Mutating a minibinder against a UPF0149 family protein

The starting design is a 69-residue minibinder that lays its second helix across the target, a UPF0149 family protein from Methylococcaceae.

Target sequence: MAYLTITKIFQKNDSSLTAAEAHGLATGLLCVDNKMAGTVWLAELFEQEVVLLDDDKTVLVALFEQTRKLLAEEENMFRFDLFLPGDDEPLQYQLEAICSWCEGFLFGVGYRGSLLEWPSETTEIMQDIIEFTKLDTAVDEDEDMDEDEKNEYETALVEIQEYIRAAVNTVKDQLMAGNIKQ

Starting design: MRRWKFADEEFESLEELVEEGEKRLEEMENDDGVTKREIRKFEREVGYLLFAFAVRNGLLEEYEERYAR

Structure prediction before any mutation:
């Protein structure tokens, strides 16, 4: 899915979420309950009175169902990635998207309640993701940033994304394993 | 920090955080300059901050019983 395509659907329908936040939300919902209905996710994206164009709804459902598919099987997890702006976008935009993705993920995991039997590793992961929501996104790379600072931010962006991909895999395995198929 | 986020380290309980969130939502709803979109965004922020507070403080049972959907 192209990030701009989803962003335009949200803007057209006056959504309070960014595309990154919406994908984080979908991922969090599906980590806790892989059978979560896409209509639950759509209801969080738009006001109740919004009527989506059929083509727009098809695109959004495809994003949610692809996310479900990639999380459902360990052999598919290497294809899972965060839905974010391209790496050629301004650093601030990329940082804001990661922050928003993490906010959406936390809301999704906490949506219908967490399993009370959380492994300590899942708790540690959630604490790290909470810290990512606190990232300082106010950077201006064009005027006040030297090359060393720019490289540090770019490295951090890659490392945080790699951490989150691994974290999602761990969380879904631990939460789905704790769910006794009921 | 974003302009609308809480200083979540200032709270001692889930109830206190909810009370402050409800207070701020009332202020936003009474402010003609605040859009419905902004109100929904803040509601979602309160939601994940409640969950985050519960995670940090070992309060997931209370969170699940009282605040989860």
């Amino acid at each position: 899915m192209a990030y701009l395509t989803i962003t335009k659907i949200f803007q057209k329908n006056d959504s309070s979420l960014t595309a990154a936040e919406a994908h984080g939300l979908a991922t969090g919902l599906l980590c806790v309950d892989n059978k979560m209905a896409g209509t639950v996710w759509l209801a969080e994206l738009f006001e109740q009175e919004v009527v989506l164009l059929d083509d727009d709804k098809t695109v959004l459902v495809a994003l949610f169902e692809q996310t479900r598919k990639l999380l459902a099987e360990e052999e598919n997890m290497f294809r899972f990635d965060l839905f974010l702006p391209g790496d050629d976008e301004p650093l601030q935009y990329q940082l804001e998207a990661i922050c928003s993705w993490c906010e959406g993920f936390l809301f999704g995991v906490g949506y219908r309640g967490s399993l009370l039997e959380w492994p300590s590793e899942t708790t540690e992961i959630m604490q790290d993701i909470i810290e990512f929501t606190k990232l300082d996104t106010a950077v201006d790379e064009d005027e006040d940033m030297d090359e060393d600072e720019k490289n540090e931010y770019e490295t951090a962006l890659v490392e945080i994304q790699e951490y989150i991909r691994a974290a999602v895999n761990t969380v879904k395995d631990q939460l789905m394993a704790g769910n006794i198929k009921q | 920090m974003r302009r609308w986020k809480f200083a979540d380290e200032e709270f001692e309980s889930l109830e206190e955080l909810v009370e402050e969130g409800e207070k701020r939502l009332e202020e936003m709803e009474n402010d003609d300059g605040v859009t419905k979109r902004e109100i929904r965004k803040f509601e979602r922020e309160v939601g994940y901050l409640l969950f985050a507070f519960a995670v940090r403080n070992g309060l997931l049972e209370e969170y699940e019983e009282r605040y989860a959907r």

The early part of that helix meets the target's acidic residues and a serine-containing loop, while the later part rests on a nonpolar surface around the target's L106, F107, W118 and I130. The binder's third helix and tail follow the target from G110 to W118. All structures here are computed, as is every verdict on whether binding rises, falls or holds. Each mutant is compared with the parent, meaning the best design so far.

1. The mutations are K to T at position 5 and R to K at position 37. The binder's K5 has no steady contact with the target, while R37 lies against the target's D14, S15 and S16 and hydrogen-bonds to the S15 backbone. The mutant ranks far worse and has no reliable pose. Lysine offers fewer hydrogen-bonding groups than arginine, but neither mutation can be singled out.

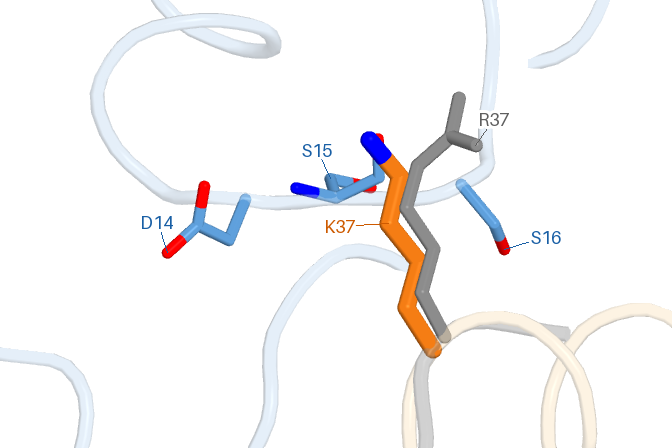
R to K at binder position 37 beside the target's D14, S15 and S16, with the old side chain gray, the new one orange and target residues blue. Only one of the repeated predictions is pictured each time, with dashes for its possible hydrogen bonds; some don't hold up in repeat predictions, and the text doesn't count them.

2. This mutant has R to A at position 40 and V to I at position 55. The binder's R40 forms a salt bridge with the target's E47, and V55 touches the target's W118 and I130. The pair ranks far worse, with no dependable placement on the target. Alanine cannot pair with a glutamate, so the missing bridge is a plausible cause.

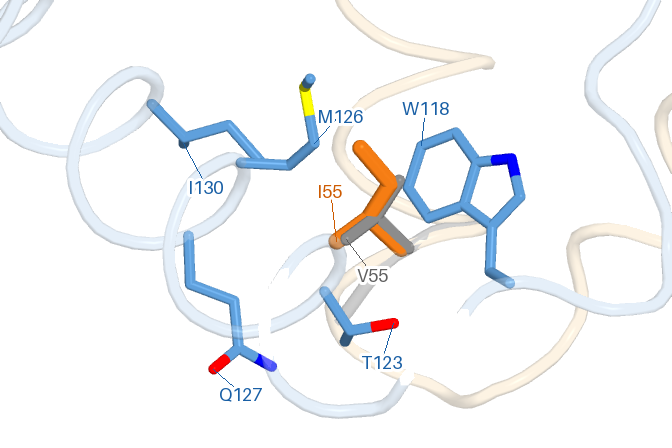
V to I at position 55, drawn on the parent's pose among the target's W118, M126 and I130.

3. The mutations are Y to L at position 48, F to Y at position 51 and L to Q at position 60. Y48 hydrogen-bonds to the target's E103 and rests on its L106 and F107. F51 sits among the target's L106, V109, G110 and W118, and L60 also touches W118. A far worse ranking follows, and the pose is uncertain. Bringing a hydroxyl and an amide onto this nonpolar surface may cost more in shed water than it returns.

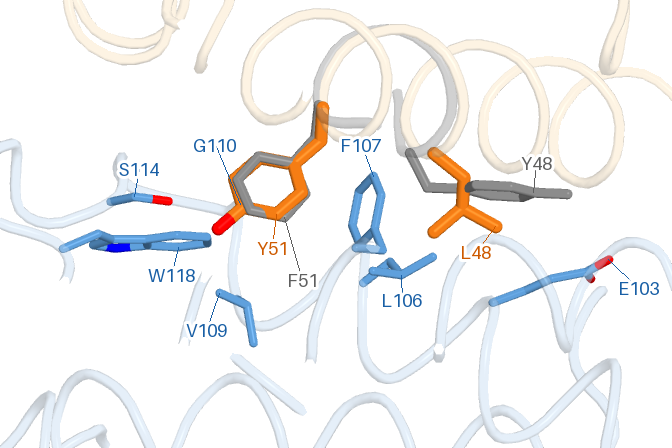
Y to L at position 48 and F to Y at position 51, drawn on the parent's pose near the target's E103, L106, F107 and W118.

4. Here the mutations are K to Y at position 5, R to L at position 44 and G to I at position 47. Binder K5 has no lasting contact, and binder G47 only grazes the target's F107. R44 bridges to the target's E21, hydrogen-bonds to its S16 and lies against its L17 and F107. The mutant ranks far worse, and no convincing complex emerges. Leucine can make none of the arginine's polar bonds, which may account for the drop.

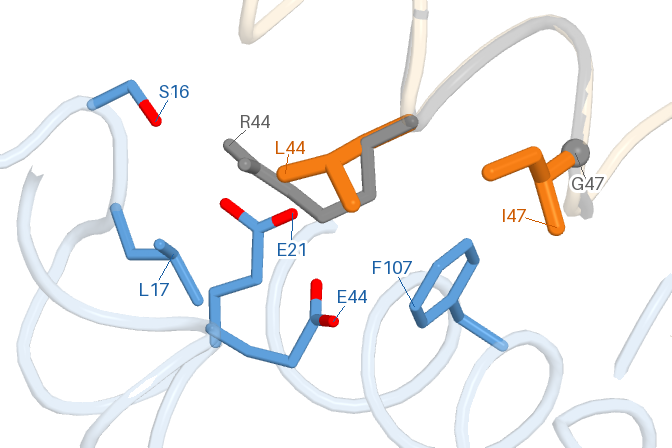
R to L at position 44 and G to I at position 47, drawn on the parent's pose with the target's S16, L17, E21 and F107.

5. G to D at position 33 is paired with R to A at position 40. G33 sits in a binder loop without steady target contact, and R40 pairs with the target's E47. Again the mutant ranks far worse and lacks a trustworthy pose. It shares the alanine with mutant 2, which strengthens the suspicion that the salt bridge matters.

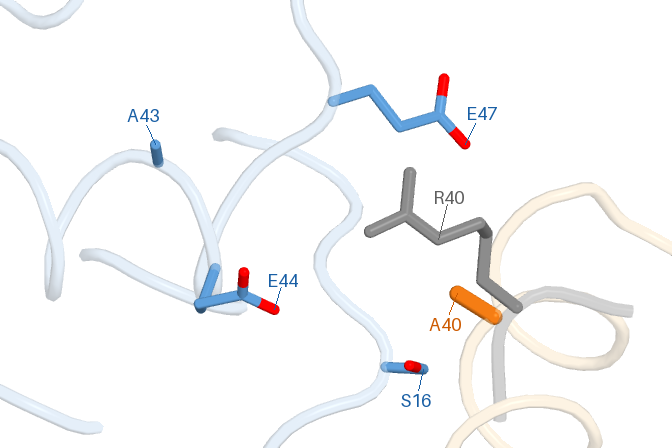
R to A at position 40, with the target's S16, E44 and E47.

6. This mutant combines G to D at position 33, R to K at position 37 and R to V at position 56. G33 has no steady contact, R37 lies on the target's D14 to S16 loop, and R56 sits close to the target's K134, another positive charge. It ranks better and becomes the parent, with all three mutations carried forward. D33 still makes no steady contact. K37 stays on the loop, trading the backbone hydrogen bond for a salt bridge with D14, and V56 brushes the target's Q127 and I130. Relief of the repulsion with K134 is a likely contributor, though the mutations are not separated. Evidently D33 and K37 can be accommodated, despite mutants 1 and 5.

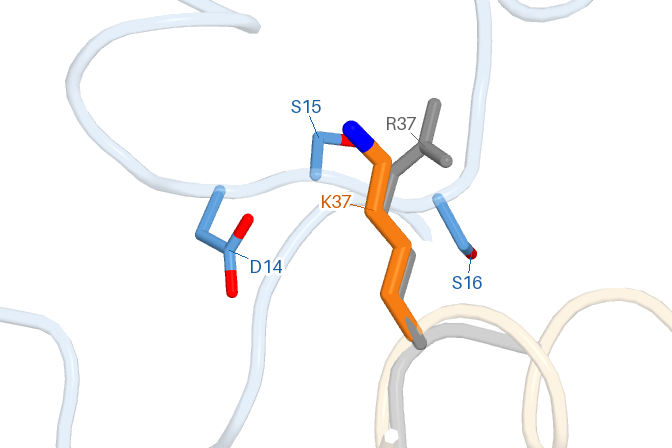
R to K at position 37, with the target's D14, S15 and S16.

7. The mutations are R to D at position 40 and E to D at position 64. R40 bridges to the target's E47, and E64 lies along the target's G113, S114 and L116. The result ranks far worse, with the binder's position unresolved. An aspartate at 40 would face a like charge, and the shorter acid at 64 may not reach the target's loop.

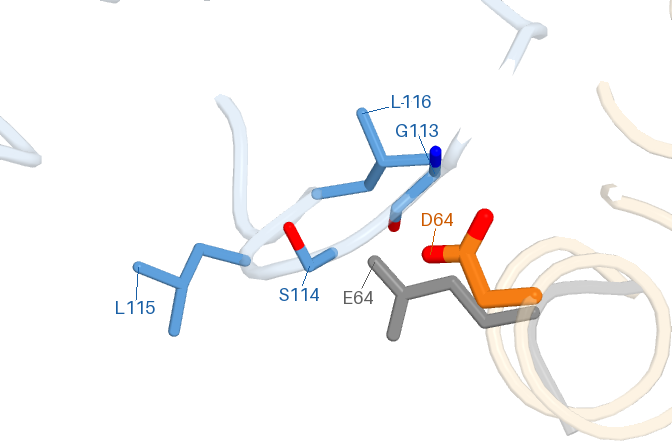
E to D at position 64, drawn on the parent's pose beside the target's G113 to L116.

8. The mutant carries R to K at position 44, Y to N at position 48 and A to F at position 68. R44 bonds to the target's S16 and E21, Y48 spans its E103, L106 and F107, and A68 touches its R112. This combination ranks far worse and yields no credible pose. Lysine keeps the charge at 44 but probably cannot reproduce arginine's spread of hydrogen bonds. Either of the other mutations could also contribute.

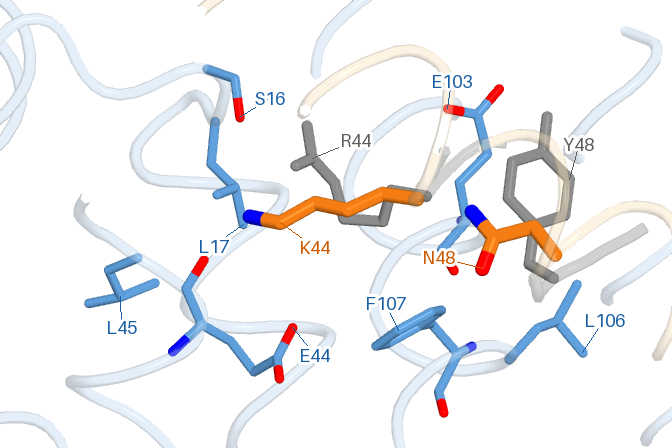
R to K at position 44 and Y to N at position 48, drawn on the parent's pose near the target's S16, L17, E103 and F107.

9. Y to R at position 48 comes with E to D at position 64. The tyrosine contacts the target's E103, L106 and F107, and the glutamate lies on its G113, S114 and L116. The mutant ranks far worse, without a settled pose. Arginine might pair with E103, but it would also bring a charge onto nonpolar side chains. The aspartate, shared with mutant 7, is another suspect.

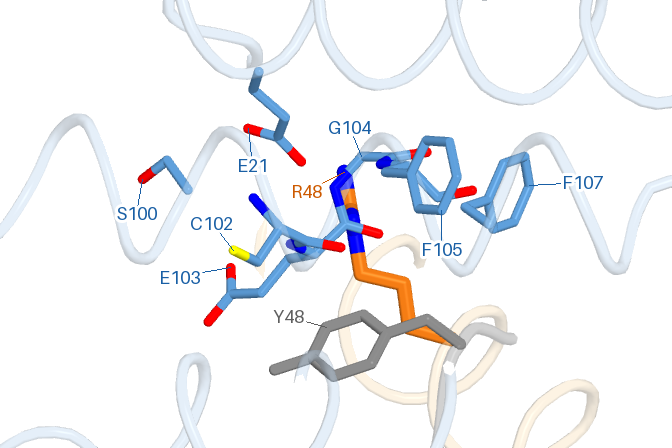
Y to R at position 48, drawn on the parent's pose near the target's E103 and F107.

10. The mutations are W to Y at position 4 and Y to V at position 48. W4 has no steady target contact, while Y48 hydrogen-bonds to the target's E103 and covers its L106 and F107. The ranking is about the same, and the parent stays. Y4 makes no steady contact either. V48 loses E103 but keeps L106 and F107, and the binder's R40 gains a hydrogen bond to the backbone of the target's E44. Nonpolar contact at 48 thus seems to matter more than the hydroxyl, so the leucine in mutant 3 need not have caused that drop.

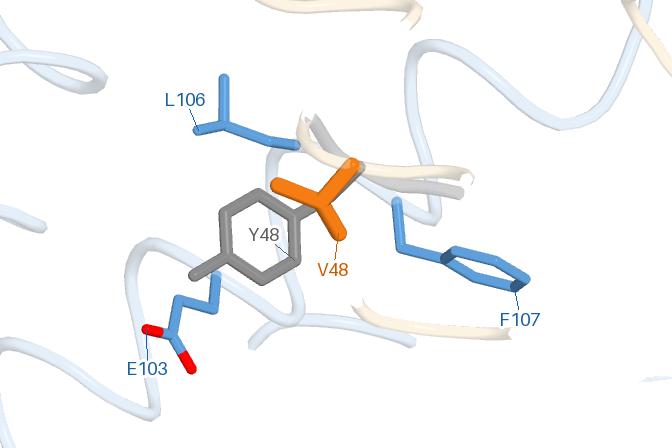
Y to V at position 48, with the target's E103, L106 and F107.

11. This mutant has K to L at position 37, F to Y at position 51 and A to H at position 68. K37 pairs with the target's D14, F51 fills the space between its L106 and W118, and A68 touches its R112. It ranks far worse, and the pose cannot be trusted. Leucine forfeits the salt bridge, and, as in mutant 3, the tyrosine hydroxyl may be unwelcome in a nonpolar site.

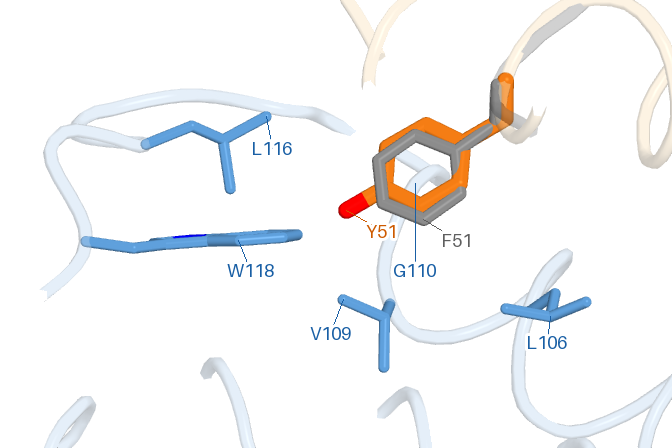
F to Y at position 51, drawn on the parent's pose among the target's L106, V109, G110 and W118.

12. The mutations are E to K at position 45 and V to I at position 55. E45 has no steady contact, and V55 rests on the target's W118 and I130. The mutant ranks better, and both mutations pass into the new parent. I55 keeps those contacts and also reaches the target's M126, so its extra carbon probably fills the site more fully. K45 makes no steady contact, though its charge could suit this acidic target from a distance. The result also points to the alanine at 40 as the likelier problem in mutant 2.

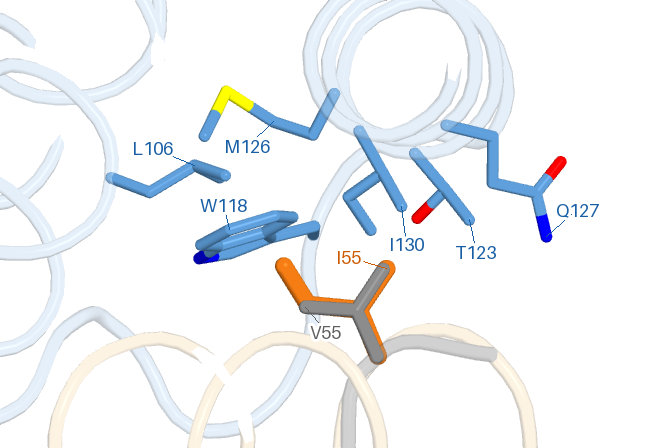
V to I at position 55, with the target's W118, M126 and I130.

13. E to D at position 16 is paired with G to Q at position 47. The binder's E16, in the first helix, has no steady target contact, and its G47 only skims the target's F107. The two designs rank about level, so the parent is kept. D16 remains out of contact, while Q47 now lies against F107. There appears to be room for a side chain here, but this one brings no clear gain.

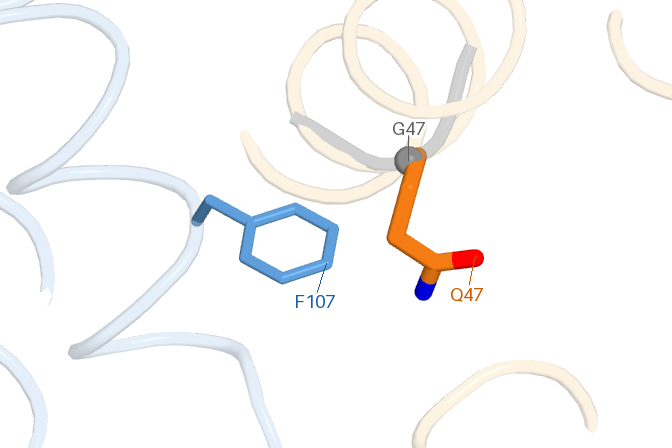
G to Q at position 47, beside the target's F107.

14. The mutations are Y to N at position 48, A to K at position 52 and E to V at position 61. Y48 contacts the target's E103, L106 and F107, A52 touches its I130, and E61 touches its L116. The mutant ranks far worse. N48 hydrogen-bonds to the target's E103 and the F107 backbone but leaves L106. K52 bridges to the target's E103, hydrogen-bonds to its T133 and lies across L106 and I130. V61 loses its contact, and the binder's K37 no longer packs against the target's D14. The new polar bonds may not repay the cost of burying polar groups on a nonpolar surface.

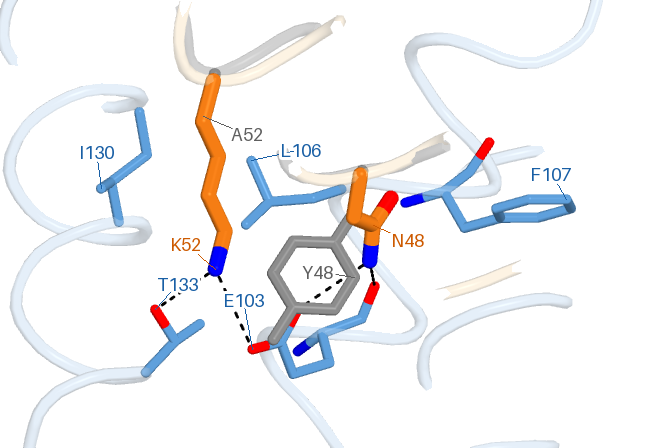
Y to N at position 48 and A to K at position 52, with the target's E103, L106, F107, I130 and T133.

15. This mutant carries F to L at position 51 and E to Y at position 61. F51 contacts the target's L106, V109, G110 and W118, and E61 lies on its L116. It ranks far worse than the parent. L51 keeps L106 and G110 but no longer reaches V109 or W118, while Y61 still touches L116. The binder's I55 loses the target's M126, and its R44 gains packing against the target's E21. The smaller leucine probably leaves the nonpolar site underfilled, although the tyrosine may share responsibility.

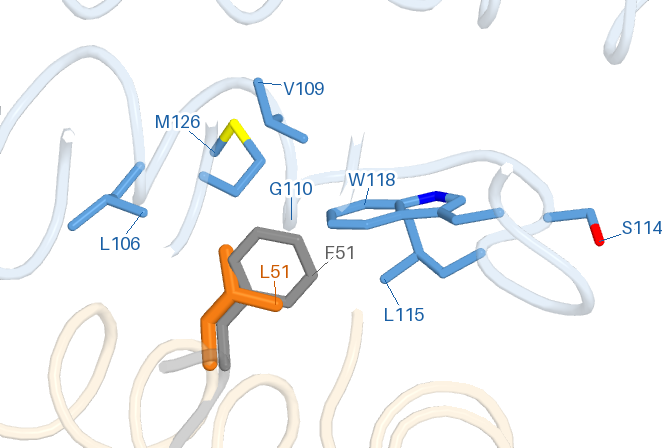
F to L at position 51, with the target's L106, V109, G110, W118 and M126.

The best design is mutant 12, which ranks far better than the start and has a confidently predicted interface. It carries G to D at position 33, R to K at position 37, E to K at position 45, V to I at position 55 and R to V at position 56.

Final design: MRRWKFADEEFESLEELVEEGEKRLEEMENDDDVTKKEIRKFERKVGYLLFAFAIVNGLLEEYEERYAR

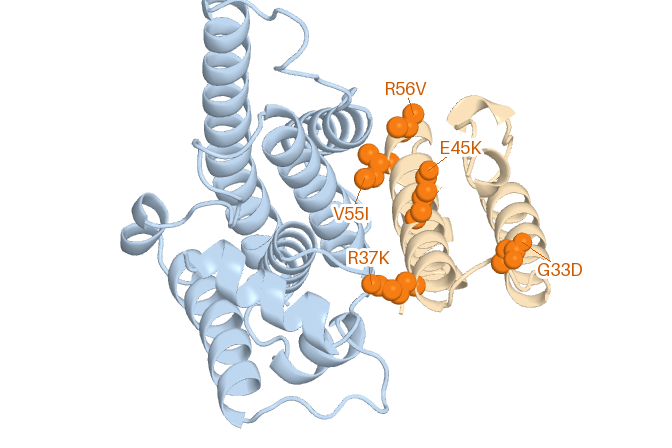
The whole final complex, with the target pale blue, the binder pale orange and the side chains that differ from the start as orange spheres.

For this target, the predictions favor a helix with positive charges at one end and closely fitting nonpolar side chains at the other. The binder's K36, K37, R40 and R44 pair with the target's E49, D14, E47 and E21, respectively. Position 37 accommodates lysine or arginine, whereas every mutant that replaces R40 or R44 ranks far worse, always alongside other mutations.

On the target's nonpolar surface from L106 to I130, the favored binder residues are phenylalanine at 51, isoleucine at 55, alanine at 52 and leucine at 60, with tyrosine or valine at 48. Along the target's G110 to L116 stretch, the best design keeps E61, Y63, E64 and A68, and its R69 bridges to the target's E44. The predictions argue against a positive charge at 56 beside the target's K134, new polar groups on the nonpolar surface, and smaller side chains at 51 or 64. Each of these preferences is inferred from mutations made in combination.